A phenylalanine just after the first methionine of the target, a DUF4325 domain-containing protein from Gammaproteobacteria, marked one end of a largely hydrophobic site. From this ring a stripe of leucine, isoleucine and valine ran along a helix, bordered by polar and charged side chains. A 94-residue minibinder laid two helices against it.

Target sequence: MFDDLRKIVFQIMSNIFGPFAEDKEAAIKYRNNHLMPAVEQDEDILMDFADVKSAPHSFLSALLATAIGRMGMKAYKKIKIVNAAPEIRETIDYILDENT

Starting binder sequence: SSPEEEQQALYNRQTISILRQLIDVMERFLEELRRERAAGQKEPTEEDRELYKMIKQIIPLLKFLMELKGIKDKEAIRLFEQSKSILKEIEEAM

Backbone model:
Amino acid sequence: MFDDLRKIVFQIMSNIFGPFAEDKEAAIKYRNNHLMPAVEQDEDILMDFADVKSAPHSFLSALLATAIGRMGMKAYKKIKIVNAAPEIRETIDYILDENT
Amino acid sequence: SSPEEEQQALYNRQTISILRQLIDVMERFLEELRRERAAGQKEPTEEDRELYKMIKQIIPLLKFLMELKGIKDKEAIRLFEQSKSILKEIEEAM
């Protein structure tokens, strides 16, 4: 059942952001409507980047920086990023370091 | 039909597909929880707790997708309400 749920998360994320994650307005809406409410409820967050081929720093920062800053060091345990391409993972790690 | 109408039909179909997959997993999970209770297990396993956490995150995320893509398709809305109903049953069985 875990693999089925991961596949569902992948499909949802693909439909939200698409393979070229460049729409900062969509990132900000996701942040405000989904990510920040989960942070305020102290919930774990799973984000699947398997379908994301590119995501510039500005998009990833718009998506994640506020939540990371709010959580502080908890971000390393609370935000699970899976299947990110190496460049995207490096950028996310940089944003984690910038905002903790 | 216009390109805009074709794109909306695609969003509707993709959303319905995701919802049906979610409901299938949730129904299988609910059956497993009920079997565990019938077998005398009073507490959820660690795996049950992790599955429950994932499902709890997926439903609001899917609601966000439906709002973002302007999903007004009646079948999609019905399936989303069904997923919320199944989540309540899962919570009761947890």
């Amino acid at each position: 059942m875990f693999d089925d749920l991961r596949k569902i998360v992948f499909q949802i994320m693909s439909n939200i952001f698409g393979p070229f994650a460049e729409d900062k307005e969509a990132a900000i809406k996701y942040r405000n409507n989904h990510l920040m409410p989960a942070v305020e409820q102290d919930e774990d967050i799973l984000m699947d980047f398997a379908d994301v081929k590119s995501a510039p720093h500005s998009f990833l920062s718009a998506l994640l920086a506020t939540a990371i800053g709010r959580m502080g060091m908890k971000a390393y345990k609370k935000i699970k990023i899976v299947n990110a391409a190496p460049e995207i993972r490096e950028t996310i790690d940089y944003i984690l370091d910038e905002n903790t | 039909s216009s390109p805009e109408e074709e794109q909306q039909a695609l969003y509707n179909r993709q959303t319905i597909s995701i919802l049906r997959q979610l409901i299938d997993v949730m129904e299988r999970f609910l059956e497993e929880l009920r079997r565990e209770r019938a077998a005398g297990q009073k507490e959820p396993t660690e795996e049950d707790r992790e599955l429950y956490k994932m499902i709890k995150q997926i439903i609001p995320l899917l609601k966000f997708l439906m709002e973002l893509k302007g999903i007004k398709d009646k079948e999609a809305i019905r399936l989303f309400e069904q997923s919320k109903s199944i989540l309540k049953e899962i919570e009761e069985a947890m």

Every structure and binding effect described here was predicted by computation, not measured. Each design added mutations to the template, meaning the best binder so far.

## Design 1: Gln14→Arg

The Gln14→Arg variant's predicted grip on the target was no tighter or looser than before. Gln14, in the binder's first helix, rested against target Asn15, and arginine did the same. Its extra length and positive charge found no new partner, and the template kept glutamine.

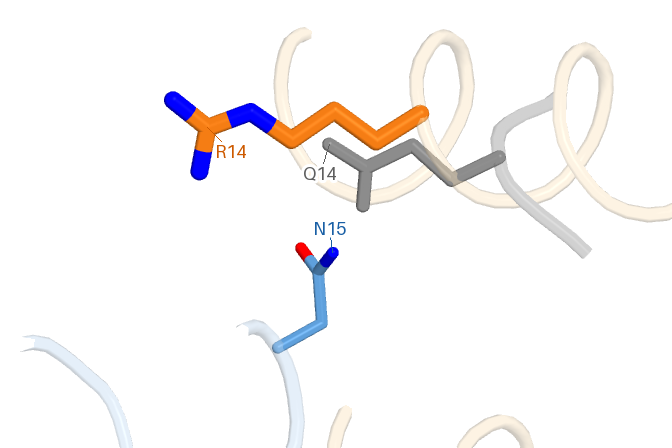
Gln14→Arg beside target Asn15, with the old side chain in gray, the new one in orange and the target in blue. Throughout, dashed lines are the polar contacts of just the one model drawn; only those that persist from model to model count as bonds in the text.

## Design 2: Gln57→Lys

When Gln57→Lys was modeled, the stability of the complex was essentially unaffected. Gln57, in the binder's second helix, had hydrogen-bonded to the backbone of target Asp44. Lysine made no lasting contact despite the acidic residues nearby, while binder Phe64 picked up target His34. The hydrogen bond seemed dispensable or easily offset, and the template stayed as it was.

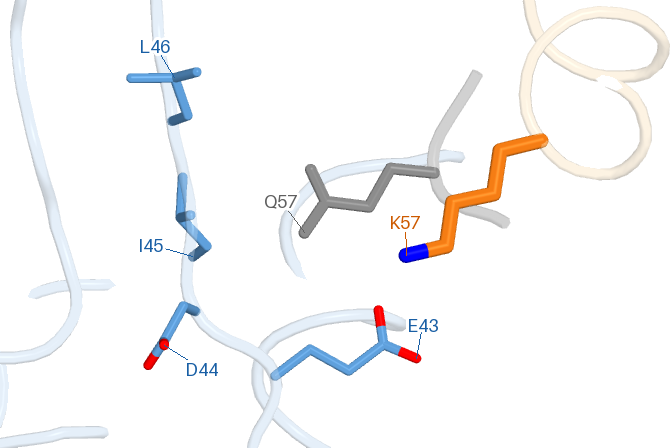
Gln57→Lys with target Glu43, Asp44, Ile45 and Leu46.

## Design 3: Glu50→Ser

A shortening in the second helix, Glu50→Ser, left predicted binding as it was. Both side chains lay against target Phe2, which suggested that this contact needed neither the length nor the charge of glutamate. The mutation was not kept.

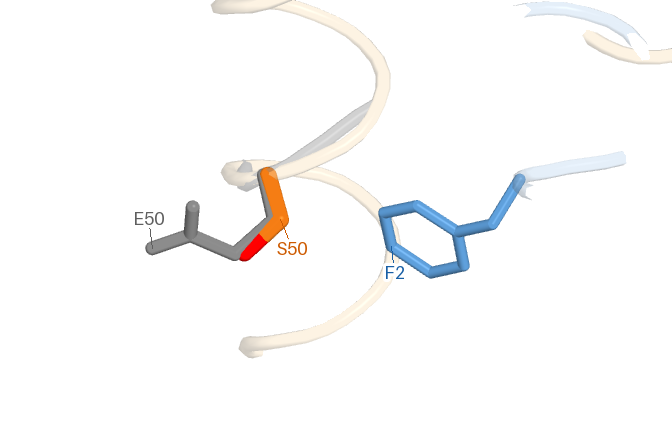
Glu50→Ser beside target Phe2, with the old binder superimposed on the new pose.

## Design 4: Met54→Leu

The Met54→Leu variant was predicted to hold the target about as firmly as the template did. From the second helix, the flexible methionine reached target Phe2, Leu5 and Arg6. The shorter, branched leucine kept target Leu5 and exchanged the others for Leu46. This looked like an even trade, and methionine stayed.

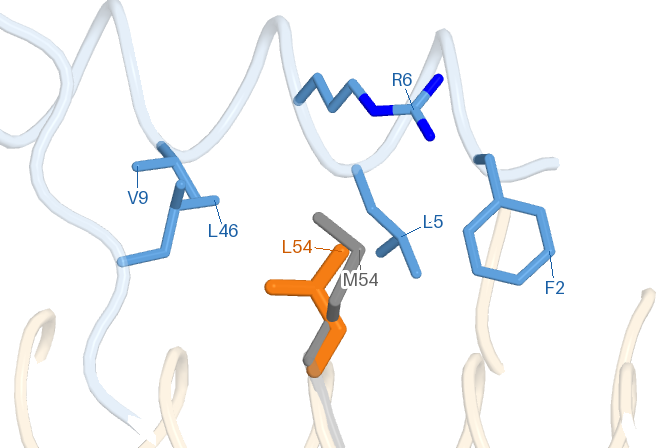
Met54→Leu among target Phe2, Leu5, Arg6, Val9 and Leu46.

## Design 5: Met54→Val

Modeling Met54→Val left the complex about as stable as before. The small valine reached only target Leu5, giving up Phe2 and Arg6. Hydrophobic contact with Leu5, common to methionine, leucine and valine, was apparently enough to maintain this part of the interface. Valine was not adopted.

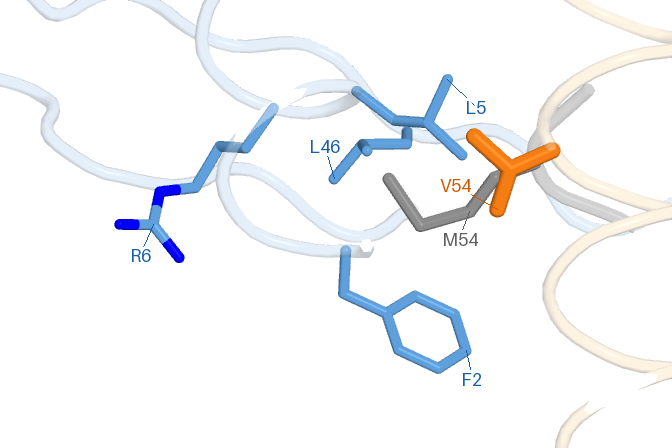
Met54→Val with target Phe2, Leu5, Arg6 and Leu46.

## Design 6: Asn12→Asp, Glu50→Ile, Leu68→Asp

A redistribution of charge, Asn12→Asp with Glu50→Ile and Leu68→Asp, made no clear difference to predicted binding. Binder position 12 had no steady contact in either form, and Ile50 met target Phe2 as glutamate had. Aspartate at 68, a poor partner for a hydrocarbon side chain, lost leucine's contact with target Ile16.

Elsewhere, binder Lys53 gained a salt bridge to target Asp44, while binder Glu47 and Leu61 parted from target Phe2 and Ile16, respectively. Gains and losses may have canceled, and the template was unchanged.

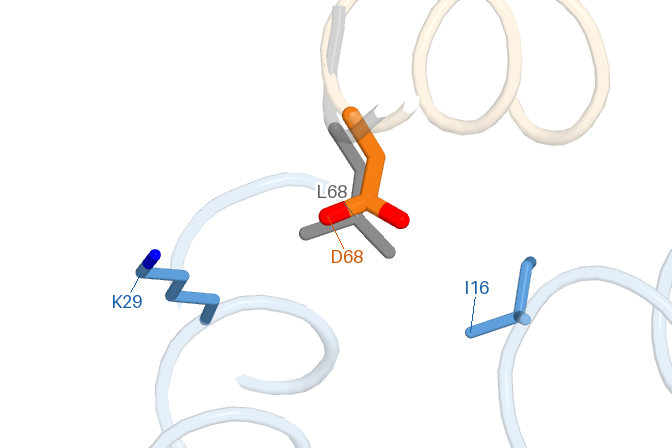
Leu68→Asp with target Ile16 and Lys29.

## Design 7: Tyr11→Arg, Met54→Leu, Gln57→Glu

With Tyr11→Arg, Met54→Leu and Gln57→Glu, the computed grip was neither tighter nor looser. Binder position 11 stayed out of steady contact, and Leu54 touched only target Leu5. Glutamate at 57 gave up the backbone hydrogen bond to target Asp44 and placed a negative charge near target Glu43. Like charges repel, but the combination showed no net cost. None of these mutations was retained.

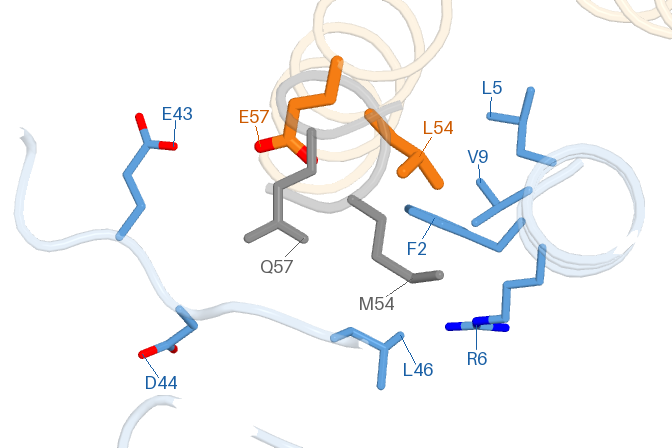
Met54→Leu and Gln57→Glu with target Phe2, Leu5, Arg6, Val9, Glu43, Asp44 and Leu46.

## Design 8: Glu50→Ile, Pro60→Thr, Leu65→Ile

When Glu50→Ile, Pro60→Thr and Leu65→Ile were modeled in the second helix, the complex was neither stabilized nor destabilized. Binder Ile50 again met target Phe2, and threonine at 60, like proline, only grazed target His34. Isoleucine at 65 preserved leucine's hydrophobic contacts with target Ile12 and Ile16 but no longer reached Asn15. Binder Leu61 and Leu68 also lost touch with target Ile16. The set was tolerated but not carried forward.

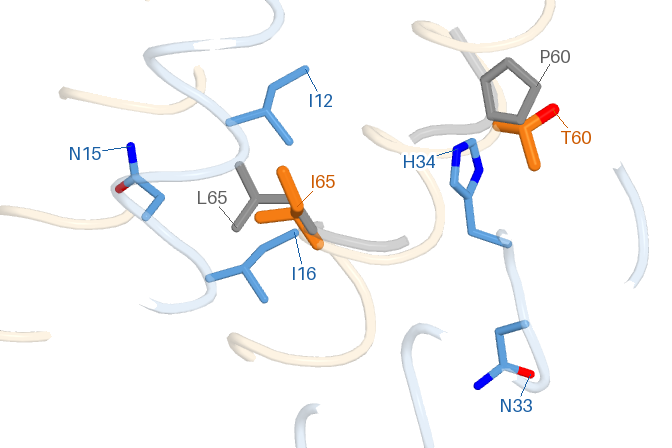
Leu65→Ile and Pro60→Thr with target Ile12, Asn15, Ile16, Asn33 and His34.

## Design 9: Leu10→Gln, Pro60→Ser, Leu68→Phe

A mix of polar and aromatic mutations, Leu10→Gln, Pro60→Ser and Leu68→Phe, strengthened predicted binding. Binder position 10 had no steady target contact before or after. Serine at 60 formed a hydrogen bond with target His34, which proline had merely brushed. At 68, leucine's contact with target Ile16 gave way to a phenyl ring lying against target Ala26 and Lys29, whose methyl group and long aliphatic stem offered suitable nonpolar surface. Binder Lys56 also gained a salt bridge to target Glu43.

The hydrogen bond, the ring, the salt bridge and the removal of a proline from a helix could all have helped, and their shares could not be separated. This design, with all three mutations, became the template.

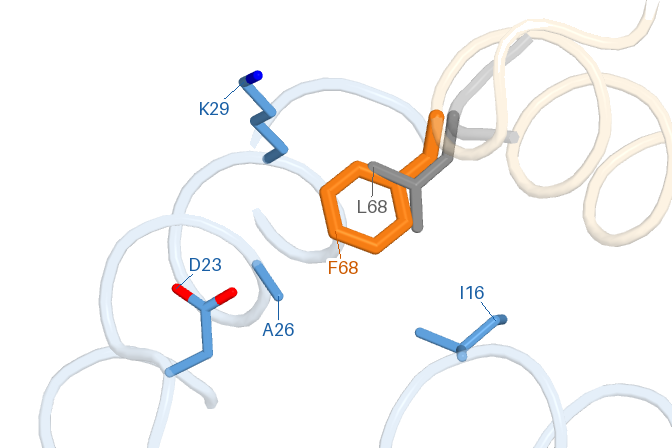
Leu68→Phe with target Ile16, Asp23, Ala26 and Lys29.

## Design 10: Leu51→Ile, Phe64→Glu, Lys69→Arg

The variant carrying Leu51→Ile, Phe64→Glu and Lys69→Arg had a looser predicted grip than the new template. Isoleucine at 51 kept the contacts with target Met1 and Phe2. Arginine at 69 kept lysine's hydrogen bond to the backbone of target Asn15 and bonded to its side chain too. Binder Phe64 had covered target Ile16, Lys29 and Tyr30, whereas glutamate lay against Lys29, Asn33 and His34 and hydrogen-bonded to Asn33.

The added hydrogen bonds plausibly failed to repay the lost aromatic packing, although Phe64→Glu was never tested alone. The design was dropped.

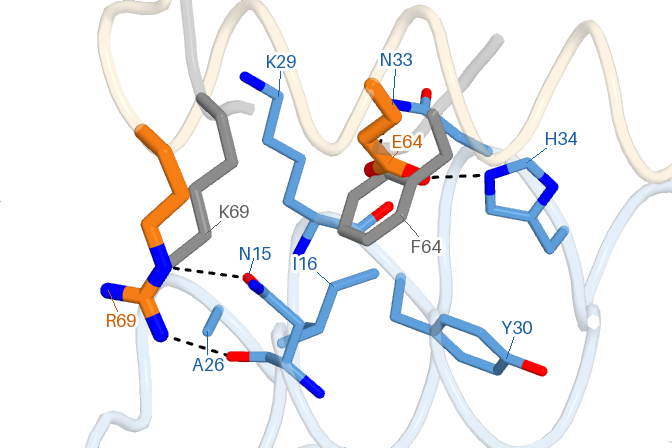
Phe64→Glu and Lys69→Arg with target Asn15, Ile16, Ala26, Lys29, Tyr30, Asn33 and His34.

## Design 11: Ile18→Tyr

When Ile18→Tyr was modeled, the complex was stabilized. Isoleucine, in the binder's first helix, had sat against target Gln11 and Ile12. Tyrosine kept both contacts and added a hydrogen bond to target Asn15. Around that asparagine, binder Gln14 switched from packing to hydrogen bonding, and binder Leu65 lost contact.

This single mutation could take the credit. Tyrosine probably suited the edge of the hydrophobic stripe because its ring preserved the packing while its hydroxyl could reach a polar neighbor. Tyr18 joined the template.

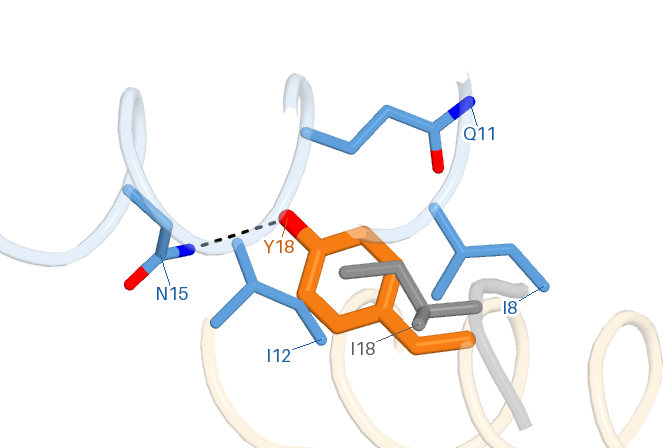
Ile18→Tyr with target Ile8, Gln11, Ile12 and Asn15.

## Design 12: Ser60→Asp

An added negative charge, Ser60→Asp, weakened predicted binding. Serine's hydrogen bond to target His34 disappeared, and the carboxylate sat close to target Glu43. Binder Ile58 also lost contact with target Ile8, though binder Phe64 gained target Asn33. Trading a hydrogen bond for charge repulsion was the likely cost, and serine stayed.

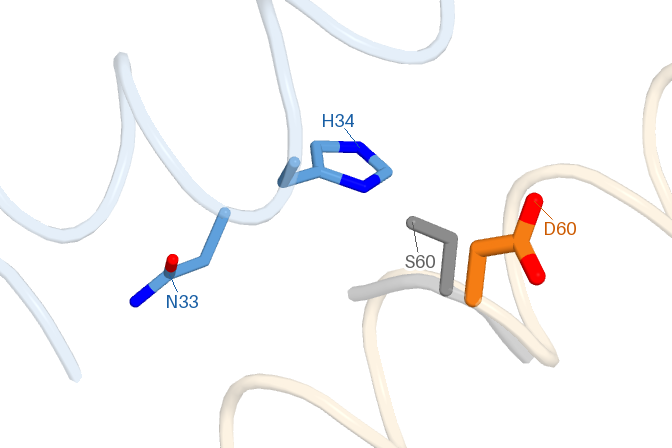
Ser60→Asp with target Asn33 and His34.

## Design 13: Gln57→Asn

The Gln57→Asn variant's expected grip was much the same as before. In this template, glutamine hydrogen-bonded to the backbone of target Asp44 and Leu46. Asparagine, one methylene shorter, only skimmed those residues and target His34 and Ile45. As with lysine and glutamate earlier, losing the backbone bonding had little apparent cost. The template kept Gln57.

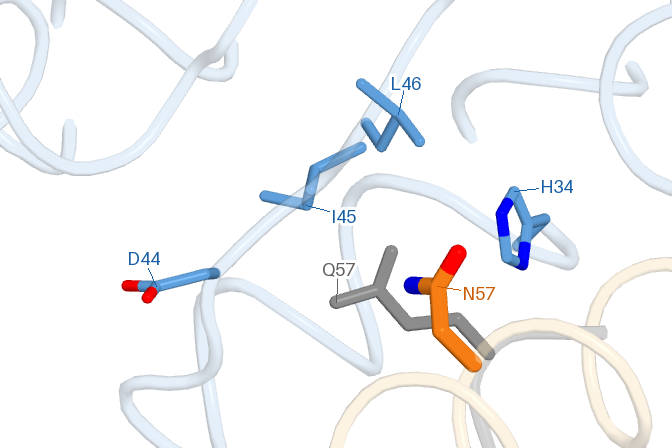
Gln57→Asn with target His34, Asp44, Ile45 and Leu46.

## Design 14: Met54→Leu

When Met54→Leu was modeled on the current template, the complex was stabilized. Leucine nestled against target Leu5 and Leu46, replacing methionine's contacts with Phe2, Leu5 and Arg6. The same exchange had been neutral in design 4, so these contacts did not explain the difference. The mutations adopted in between may have changed how well leucine fitted, a reason to retest neutral mutations when a template changes. Leu54 was carried forward.

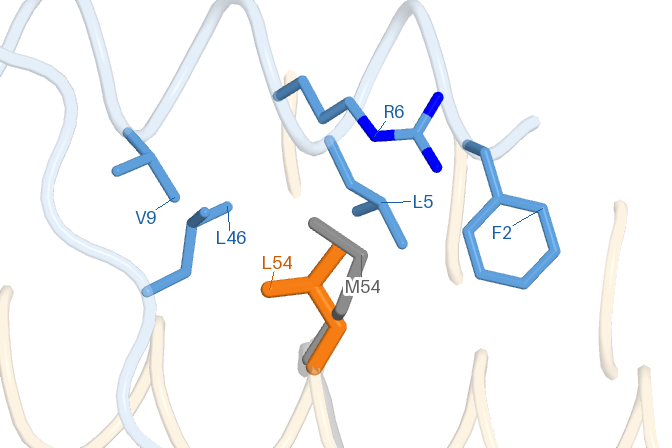
Met54→Leu among target Phe2, Leu5, Arg6, Val9 and Leu46.

## Design 15: Tyr18→Ile, Phe68→Leu, Lys69→Tyr

Two reversions and a new aromatic residue, Tyr18→Ile, Phe68→Leu and Lys69→Tyr, greatly weakened predicted binding. Isoleucine at 18 still met target Gln11 and Ile12, but the hydrogen bonds from binder positions 18 and 14 to target Asn15 were gone. Leucine at 68 withdrew from target Ala26 and Lys29 to Ile16.

Tyrosine at 69 packed against and hydrogen-bonded to target Asn15, which lysine had scarcely reached in this template. That apparently could not make up for the reversions, though the loss could not be assigned to any one mutation. The template was retained.

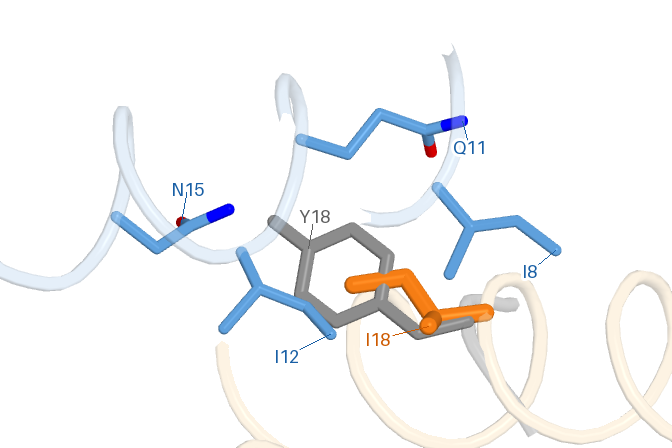
Tyr18→Ile with target Ile8, Gln11, Ile12 and Asn15.

## Design 16: Tyr18→Ile, Phe68→Asp, Ile71→Val

With Tyr18→Ile, Phe68→Asp and Ile71→Val, the predicted grip was looser than the template's. Binder position 18 again lost its hydrogen bond to target Asn15. Aspartate at 68 hardly reached target Lys29 despite their opposite charges, and the ring's packing was gone. Position 71, in a binder loop, made no steady contact in either form.

Binder Leu65 and Lys69 regained contacts with target Asn15, which may have helped keep the loss smaller than in design 15. These mutations were also discarded.

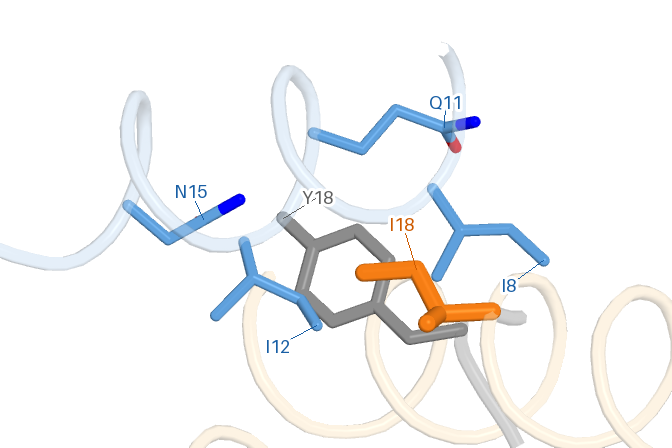
Tyr18→Ile beside target Ile8, Gln11, Ile12 and Asn15.

## The resulting binder and its interface

The best binder overall was design 14, which carried Leu10→Gln, Ile18→Tyr, Met54→Leu, Pro60→Ser and Leu68→Phe. It was predicted to bind far better than the starting binder, and its interface was modeled with confidence.

Final binder sequence: SSPEEEQQAQYNRQTISYLRQLIDVMERFLEELRRERAAGQKEPTEEDRELYKLIKQIISLLKFLMEFKGIKDKEAIRLFEQSKSILKEIEEAM

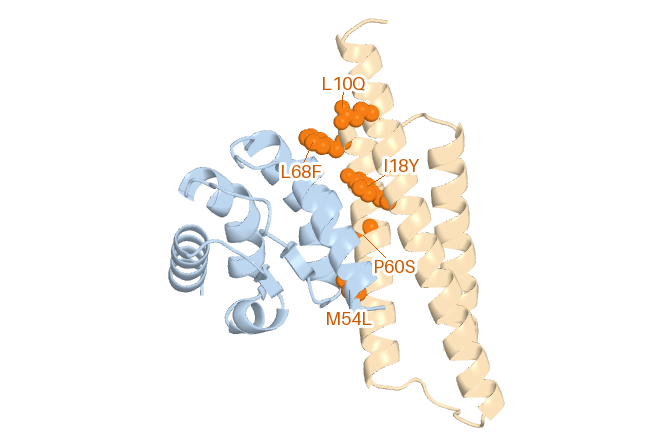
The final complex, with the target in pale blue, the binder in pale orange and the side chains that differ from the start as orange spheres.

The predictions favored a binder that covered the target's nonpolar stripe with hydrophobic side chains. Binder Val25, Phe29, Leu51, Leu54 and Ile55 gathered around target Met1, Phe2 and Leu5, while binder Ile58, Leu61, Leu62 and Leu65 continued along target Ile8, Val9, Ile12 and Ile16. Most of these positions were never varied, so their role was inferred from contacts. Leucine at 54 was preferred only in the later template.

Toward the far end of the stripe, the favored designs carried aromatic rings: binder Tyr18 against target Gln11 and Ile12 with a hydrogen bond to Asn15, binder Phe64 over target Ile16, Lys29 and Tyr30, and binder Phe68 on target Ala26 and Lys29. Of these, only the tyrosine was tested alone. At the polar rim, a small, uncharged serine at binder position 60 suited target His34, and binder Arg28 and Lys56 paired with target Asp4 and Glu43. Binder positions 14, 50 and 57 tolerated every replacement tried.

The predictions argued against aspartate at binder position 60, near target Glu43, and against combinations that removed the rings at binder positions 18, 64 or 68, even when new hydrogen bonds came in exchange.